# A helical minibinder against a metal-dependent phosphohydrolase

How does a small protein hold on to a surface where charged and nonpolar groups lie side by side? Covering the nonpolar groups releases water and is usually favorable, but covering a charge is costly unless it gains a partner. That is the problem posed by this largely helical site on a metal-dependent phosphohydrolase from Pseudoalteromonas.

Target sequence: MMNHFALLAKSLRLAAQYHAQQQRKSDGSPYINHLIEVVDMLVNIAHVQDENELCAAALHDSLEDTEITKEQIANELGICVLEMVQALTDDKTLSLTARRASMLEQLPTKATSVQRIKLADICSNATAIPCGWSNERLTEYFVWLDQVAELCKNASPSLYDEYLKRKASTIK

Starting minibinder, 79 residues: MPSSSEAAEENARLRRILRRARGYARGEHRIVVRELREAEAAGRPERQVQQLRDMVEEYARTYREMQAALREAEREARA

Here is the predicted structure of the unmutated complex.
Amino acid sequence: MMNHFALLAKSLRLAAQYHAQQQRKSDGSPYINHLIEVVDMLVNIAHVQDENELCAAALHDSLEDTEITKEQIANELGICVLEMVQALTDDKTLSLTARRASMLEQLPTKATSVQRIKLADICSNATAIPCGWSNERLTEYFVWLDQVAELCKNASPSLYDEYLKRKASTIK
Amino acid sequence: MPSSSEAAEENARLRRILRRARGYARGEHRIVVRELREAEAAGRPERQVQQLRDMVEEYARTYREMQAALREAEREARA
Repeated sequence: MMNHFALLAKSLRLAAQYHAQQQRKSDGSPYINHLIEVVDMLVNIAHVQDENELCAAALHDSLEDTEITKEQIANELGICVLEMVQALTDDKTLSLTARRASMLEQLPTKATSVQRIKLADICSNATAIPCGWSNERLTEYFVWLDQVAELCKNASPSLYDEYLKRKASTIK
Repeated sequence: MPSSSEAAEENARLRRILRRARGYARGEHRIVVRELREAEAAGRPERQVQQLRDMVEEYARTYREMQAALREAEREARA
């Protein structure tokens, strides 16, 4: 009998394992907390039921930040999950500014599921500001996040509204 | 092999990316220069000050690299 939650549970275990030594810059909390928050928003705000999308959300930073391989993701979670994670992974040979510029150019052509994950991701980031940022840095960061949100808003109007609420709470 | 039209579209896409990245690098450089000055004035820990110095250099270099790549793409578009 297929267990609806089995793949998601495995993806969260892998995320916790591979991100075990990673901390969020905002408050030093375990990085897995960010990943769980993204999955939570996809389920409870965007009402996503597709287990592949939820697994990709749990692992969306794994190829970028950890030693997990594309082969491991495909073998454990399937090719659909791998493709979504790859679509969310920046080219690390590029500078941060080039990665951000490339992301904005590419987002309109990416699958709706990828855009929805990115919306949930920026919702999480909107309330997770690293300590010590100047007001000017915060303003420029939200210029970037607003651009991402605008390109992805049709993938989930509810997550877009959540982003705006979180932004308003943070910059108040 | 990409067609002539596909190559032109790819070049145009590259130029849009490079212009945006160049603008981001300029903006980030301005911000980190100000943050460095403030950190030095406040007597912040040397490790934090050095991280800001490294970021100043990185964004200045990124700007120059994006500008050079953009000029090359513009020359290729006219060829």

The structures and binding outcomes described here are all computed predictions, not measurements.

The binder's first helix lies across two regions of the target, one running from T97 to E105 and the other from S134 to Q147. Each candidate is made from the incumbent, the best design so far, and is compared with it.

## The nonpolar contacts and the second helix

What happens when I31Y puts an aromatic ring on the binder's first helix? The calculation strongly disfavors it. I31 rests against the target's E136, R137 and E140, whereas the tyrosine candidate cannot be placed on the target with confidence. Charged side chains have nonpolar stems, and isoleucine probably fits among these in a way that a long, rigid ring cannot.

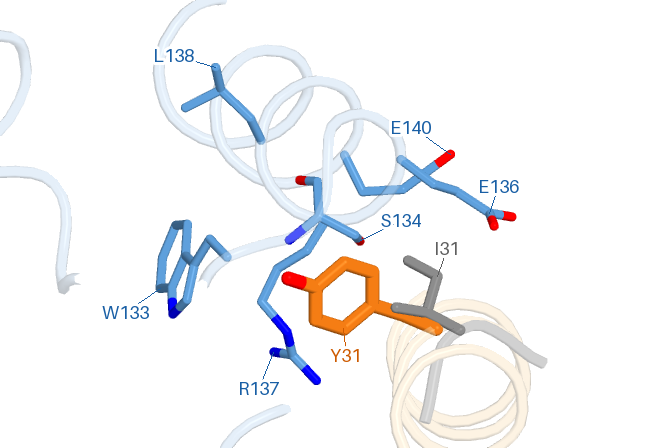
Mutation I31Y is laid onto the earlier design's pose near target E136, R137 and E140, with the old side chain gray, the new one orange and target residues blue. These views use one predicted model apiece and draw its polar contacts as dashes; the description keeps to bonds found in a majority of the models.

What about Y59N, on the binder's second helix? This candidate is also heavily disfavored. Y59 only grazes the target's T97, yet with asparagine the prediction finds no reliable binding arrangement. So slight a contact does not explain the result, though the ring may help support the binder's own fold.

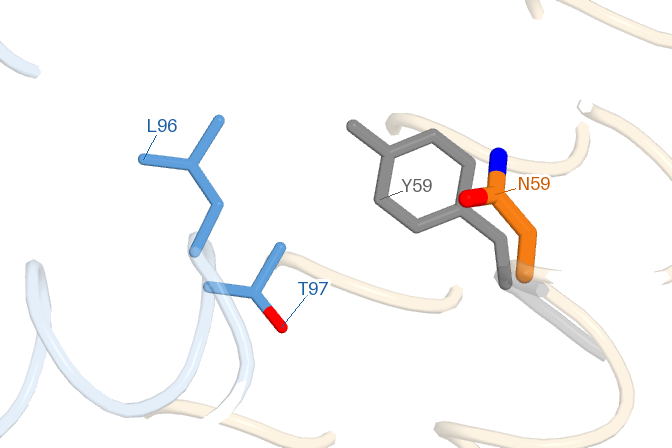
Binder mutation Y59N is shown with target L96 and T97.

How does the design fare when Y24F removes a hydroxyl from the middle of the first helix? The calculation favors the mutation, and this candidate becomes the incumbent. Y24 lies against the target's T97, R100 and A101 and forms a hydrogen bond to Q147. F24 gives up that bond, keeps the packing and also meets target L104. A hydrogen bond at an interface must repay the loss of bonds to water, so the hydroxyl may be worth less than a ring free to settle against leucine.

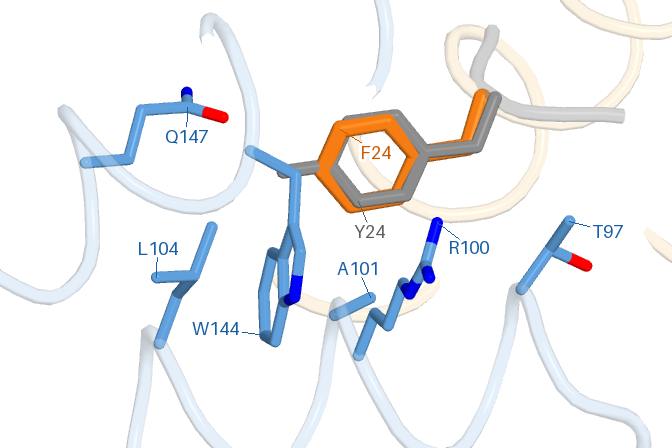
Binder mutation Y24F is shown among target T97, R100, A101, L104, W144 and Q147.

## The charged flanks

With F24 carried forward, what comes of E35D, which shortens an acid late in the first helix? It is disfavored. Both E35 and D35 form a salt bridge with the target's R137, so the contacts alone do not separate them. Aspartate, one carbon shorter, may reach its partner less comfortably, and it is generally less suited to a helix.

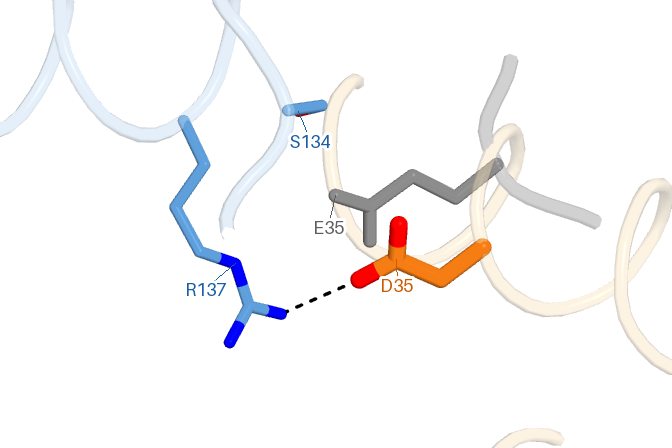
Binder mutation E35D appears beside target S134 and R137.

And if E35Q keeps the length but removes the charge? The calculation disfavors this by a wide margin. Glutamine can form hydrogen bonds but cannot replace the salt bridge to target R137, and the binder's placement becomes uncertain. Taken with the milder loss for aspartate, this suggests that charge matters most here and reach comes second.

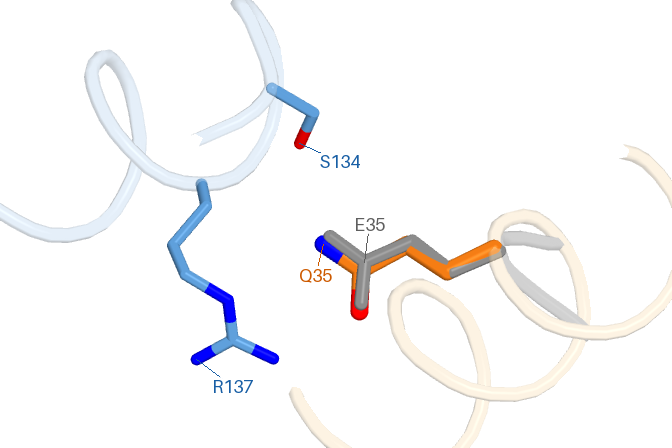
Binder mutation E35Q is overlaid on the earlier design's pose beside target S134 and R137.

What does R20H do, one turn before the binder's F24? It is strongly disfavored. R20 runs along the target's A101 and L104 and ends in a salt bridge with E105, while the histidine candidate yields no dependable complex. Histidine is shorter and mostly uncharged at neutral pH, so it probably supplies neither the flexible stem nor the charged tip.

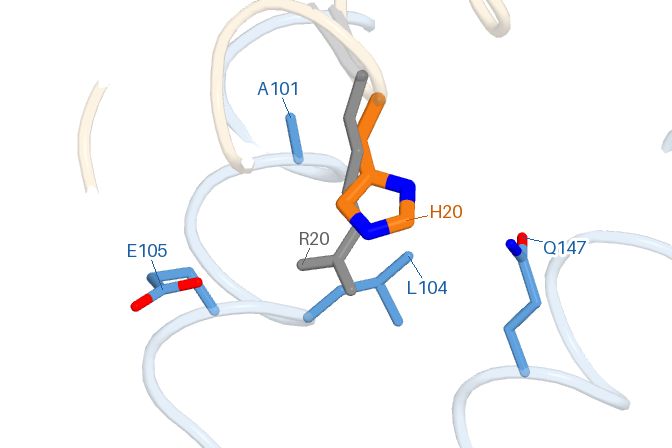
Binder mutation R20H is drawn with target A101, L104, E105 and Q147.

Another turn back, what follows from R16A? The calculation again comes down heavily against the candidate. R16 both leans on the target's E105 and pairs with its charge, and with alanine no clear binding position emerges. Alanine suits helices well, so the loss of that interaction is a likelier cause than a weakened helix.

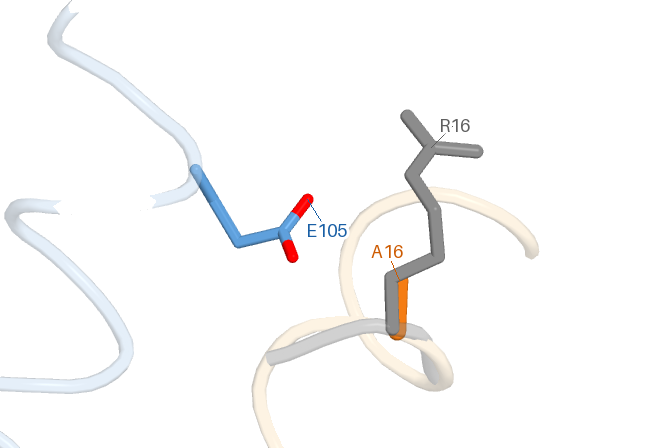
Binder mutation R16A is shown with target E105.

## The second helix and the ends of the binding face

What is the effect of M66T, on the second helix? It is favored by the calculation, and the new incumbent carries both F24 and T66. Neither methionine nor threonine keeps a consistent contact with the target, so the contacts offer no explanation. An adjustment in how the binder's helices sit together is one possibility.

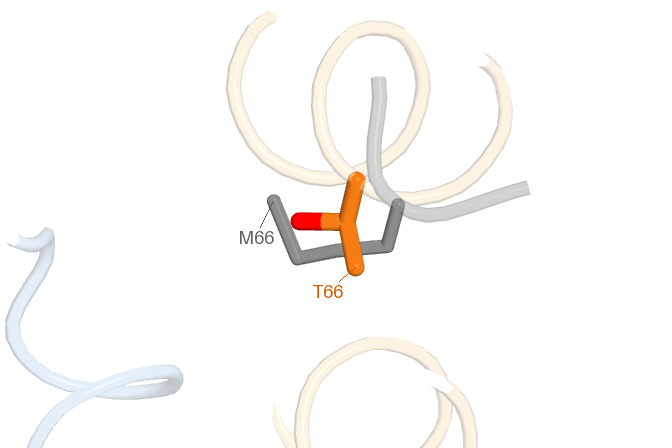
Binder mutation M66T is shown with no target residue close enough to be drawn.

Back on the first helix, how does I31W fare? It is strongly disfavored. The fit of isoleucine against target E136, R137 and E140 gives way to a complex that cannot be confidently modelled. Tryptophan and tyrosine share this outcome, which suggests that there is little room for a large ring here.

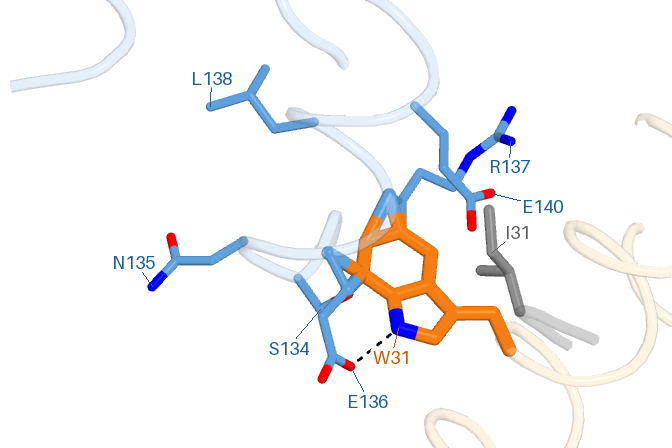
Binder mutation I31W is shown near target residues including E136, R137 and E140.

What happens with R13N, at the early end of the binding face? The calculation disfavors it. R13 rests against the target's E105 without a salt bridge, and N13 has no lasting contact with the target. Asparagine is probably too short, and it also gives up any longer-range attraction to the glutamate.

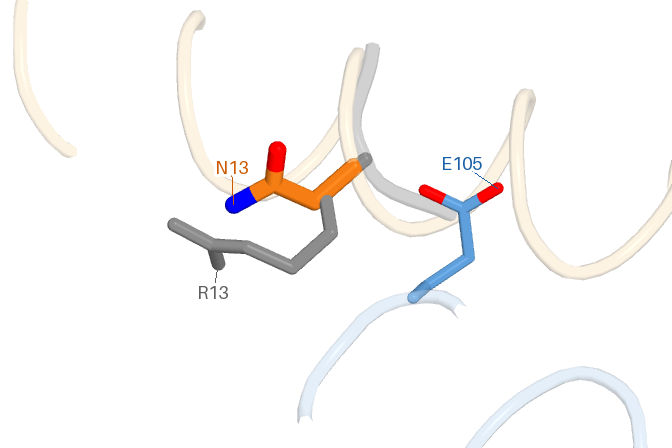
Binder mutation R13N appears with target E105.

How does the calculation treat R20Y, which offers a larger ring than histidine? It disfavors the candidate sharply. In this incumbent R20 lies along target A101 and L104, though without the salt bridge seen earlier, and tyrosine leaves the binding position unresolved. Since both rings fare poorly, arginine's slender, flexible shape may matter alongside its charge.

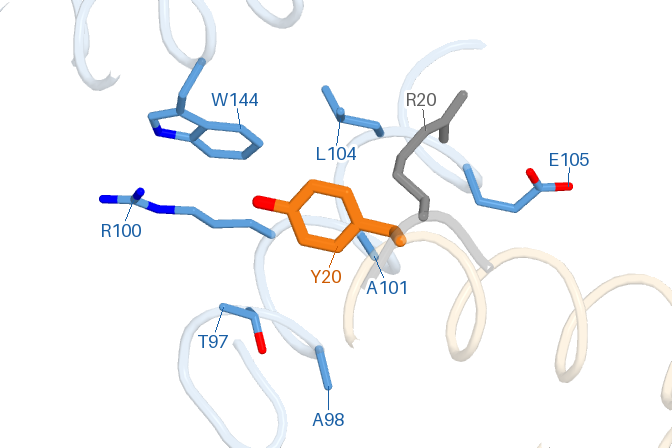
Binder mutation R20Y is laid onto the earlier design's pose near target residues including A101, L104 and E105.

What does E35Q do now that the binder carries T66? It is once more strongly disfavored. Here E35 touches and hydrogen-bonds to S134, in a target loop, as well as pairing with R137. Glutamine could in principle keep such a hydrogen bond, yet the candidate has no trustworthy placement, which again points to the charge.

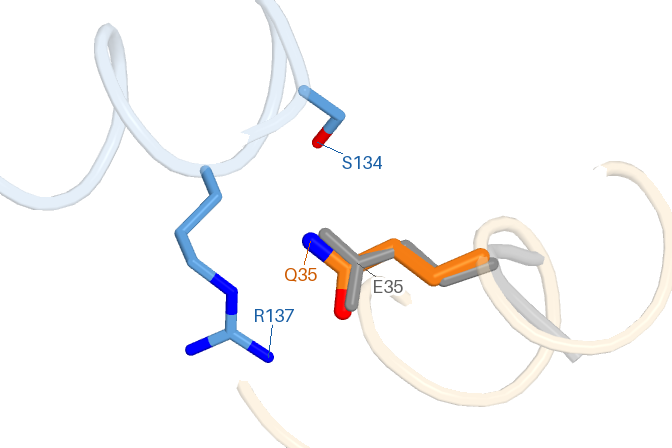
Binder mutation E35Q is superimposed on the earlier design's pose with target S134 and R137.

## Along the face of the first helix

What changes when A25S adds a hydroxyl next to the binder's F24? The calculation is essentially indifferent, and the incumbent keeps alanine. A25 sits against the target's T97, while S25 forms a hydrogen bond to it. The new bond may only just repay the cost of taking the hydroxyl out of water.

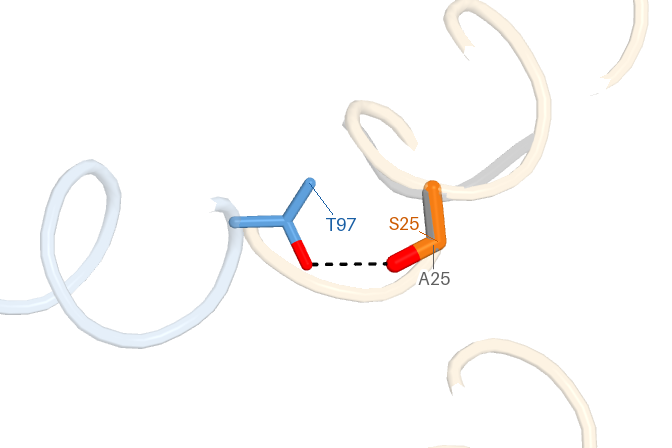
Binder mutation A25S is shown beside target T97.

What if E35F exchanges the acid for a nonpolar ring? This is heavily disfavored. Phenylalanine can reproduce neither the hydrogen bond to target S134 nor the salt bridge with R137, and the prediction settles on no convincing complex. As with glutamine, the missing negative charge is a likely cause.

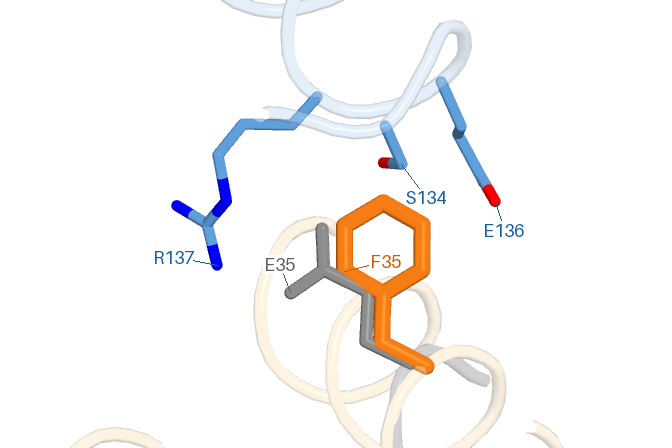
Binder mutation E35F is overlaid on the earlier design's pose near target S134, E136 and R137.

How about I17F, which trades one nonpolar side chain for another? The calculation strongly disfavors it. I17 nestles against the target's A101, S102 and E105, whereas F17 meets A98, A101 and S102, and the binder shifts. Binder R16 loses its packing against target E105, and binder A21 loses its contact with target A98. The ring seems to find room only by displacing its neighbors.

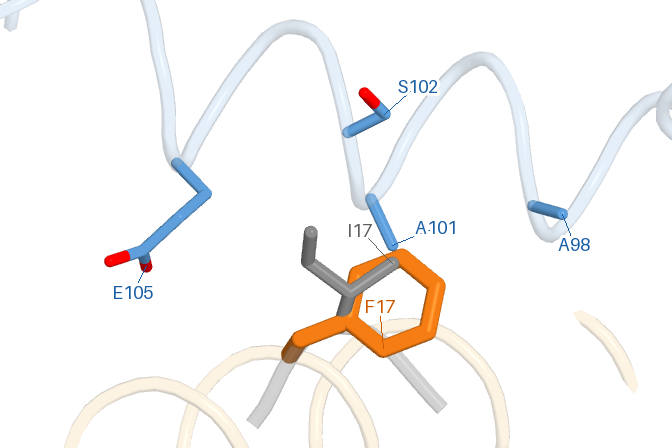
Binder mutation I17F is drawn with target A98, A101, S102 and E105.

What results from G27I, which adds a branched side chain where there is none? It is favored, and I27 joins F24 and T66 in the incumbent. G27 makes no persistent contact with the target, but I27 reaches the target's E140, which binder I31 also touches. The gain may come from filling a gap, from replacing a flexible glycine within a helix, or from both.

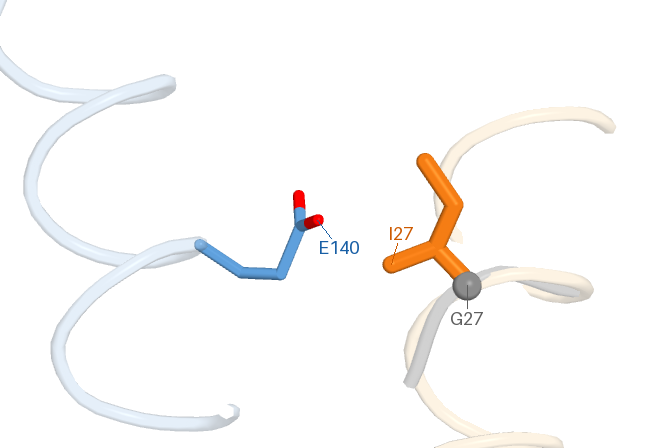
Binder mutation G27I appears beside target E140.

## The edges facing the target's glutamates

What does R34K do, swapping one positive side chain for another late in the first helix? The calculation has no real preference, so R34 stays. Arginine lies against the target's E136 and forms a salt bridge with it, and lysine keeps the bridge without the packing. That packing therefore appears to add little.

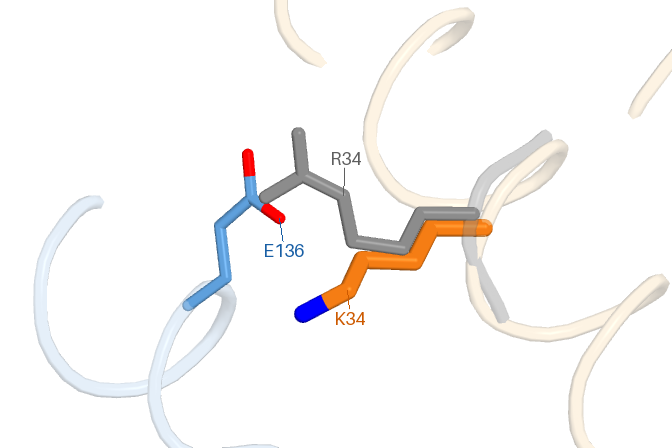
Binder mutation R34K is shown with target E136.

And how does R16M fare, with a long but uncharged side chain? It is disfavored by the calculation. Where R16 has both close packing and a salt bridge with target E105, M16 merely brushes it. The loss is milder than that for alanine in an earlier incumbent, hinting that length recovers part of what arginine offers.

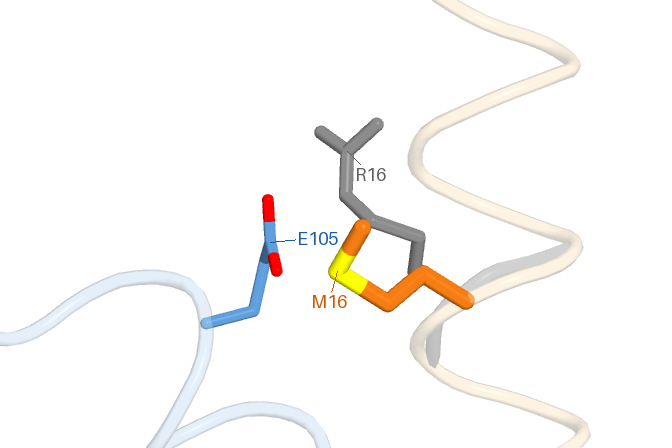
Binder mutation R16M is drawn beside target E105.

## The interface as a whole

The best design combines Y24F, G27I and M66T. The calculation favors it greatly over the start, and its interface is predicted with confidence.

Final sequence: MPSSSEAAEENARLRRILRRARGFARIEHRIVVRELREAEAAGRPERQVQQLRDMVEEYARTYRETQAALREAEREARA

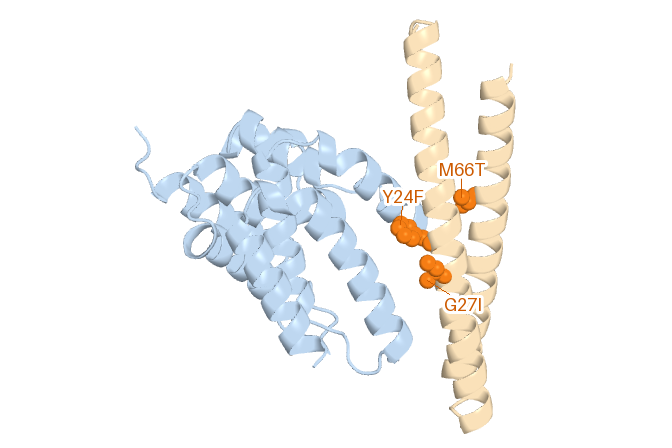
The whole final complex is shown with the target pale blue, the binder pale orange and the side chains that differ from the start as orange spheres.

So what does this target want from a binder? The predictions favor a helical face with a nonpolar middle and charged flanks. In the middle, binder F24 lies against target T97, R100, A101, L104 and W144, and is preferred to tyrosine. Isoleucine suits binder positions 17, 27 and 31, while the small A21 and A25 sit against target A98 and T97 respectively, with serine tolerated at 25.

On one flank, the predictions favor arginines at binder positions 13, 16 and 20, gathered around target E105. On the other, they favor glutamate at 35, which joins binder E28 in pairing with target R137. Binder R30 and R34 pair with target E136, and lysine serves about as well at 34. On the second helix, tyrosine is preferred to asparagine at 59 and threonine to methionine at 66, despite little or no contact with the target.

The changes to avoid, according to these predictions, are aromatic rings at binder positions 17, 20, 31 and 35, and shorter or neutral replacements for the arginines around target E105 or for the binder's E35.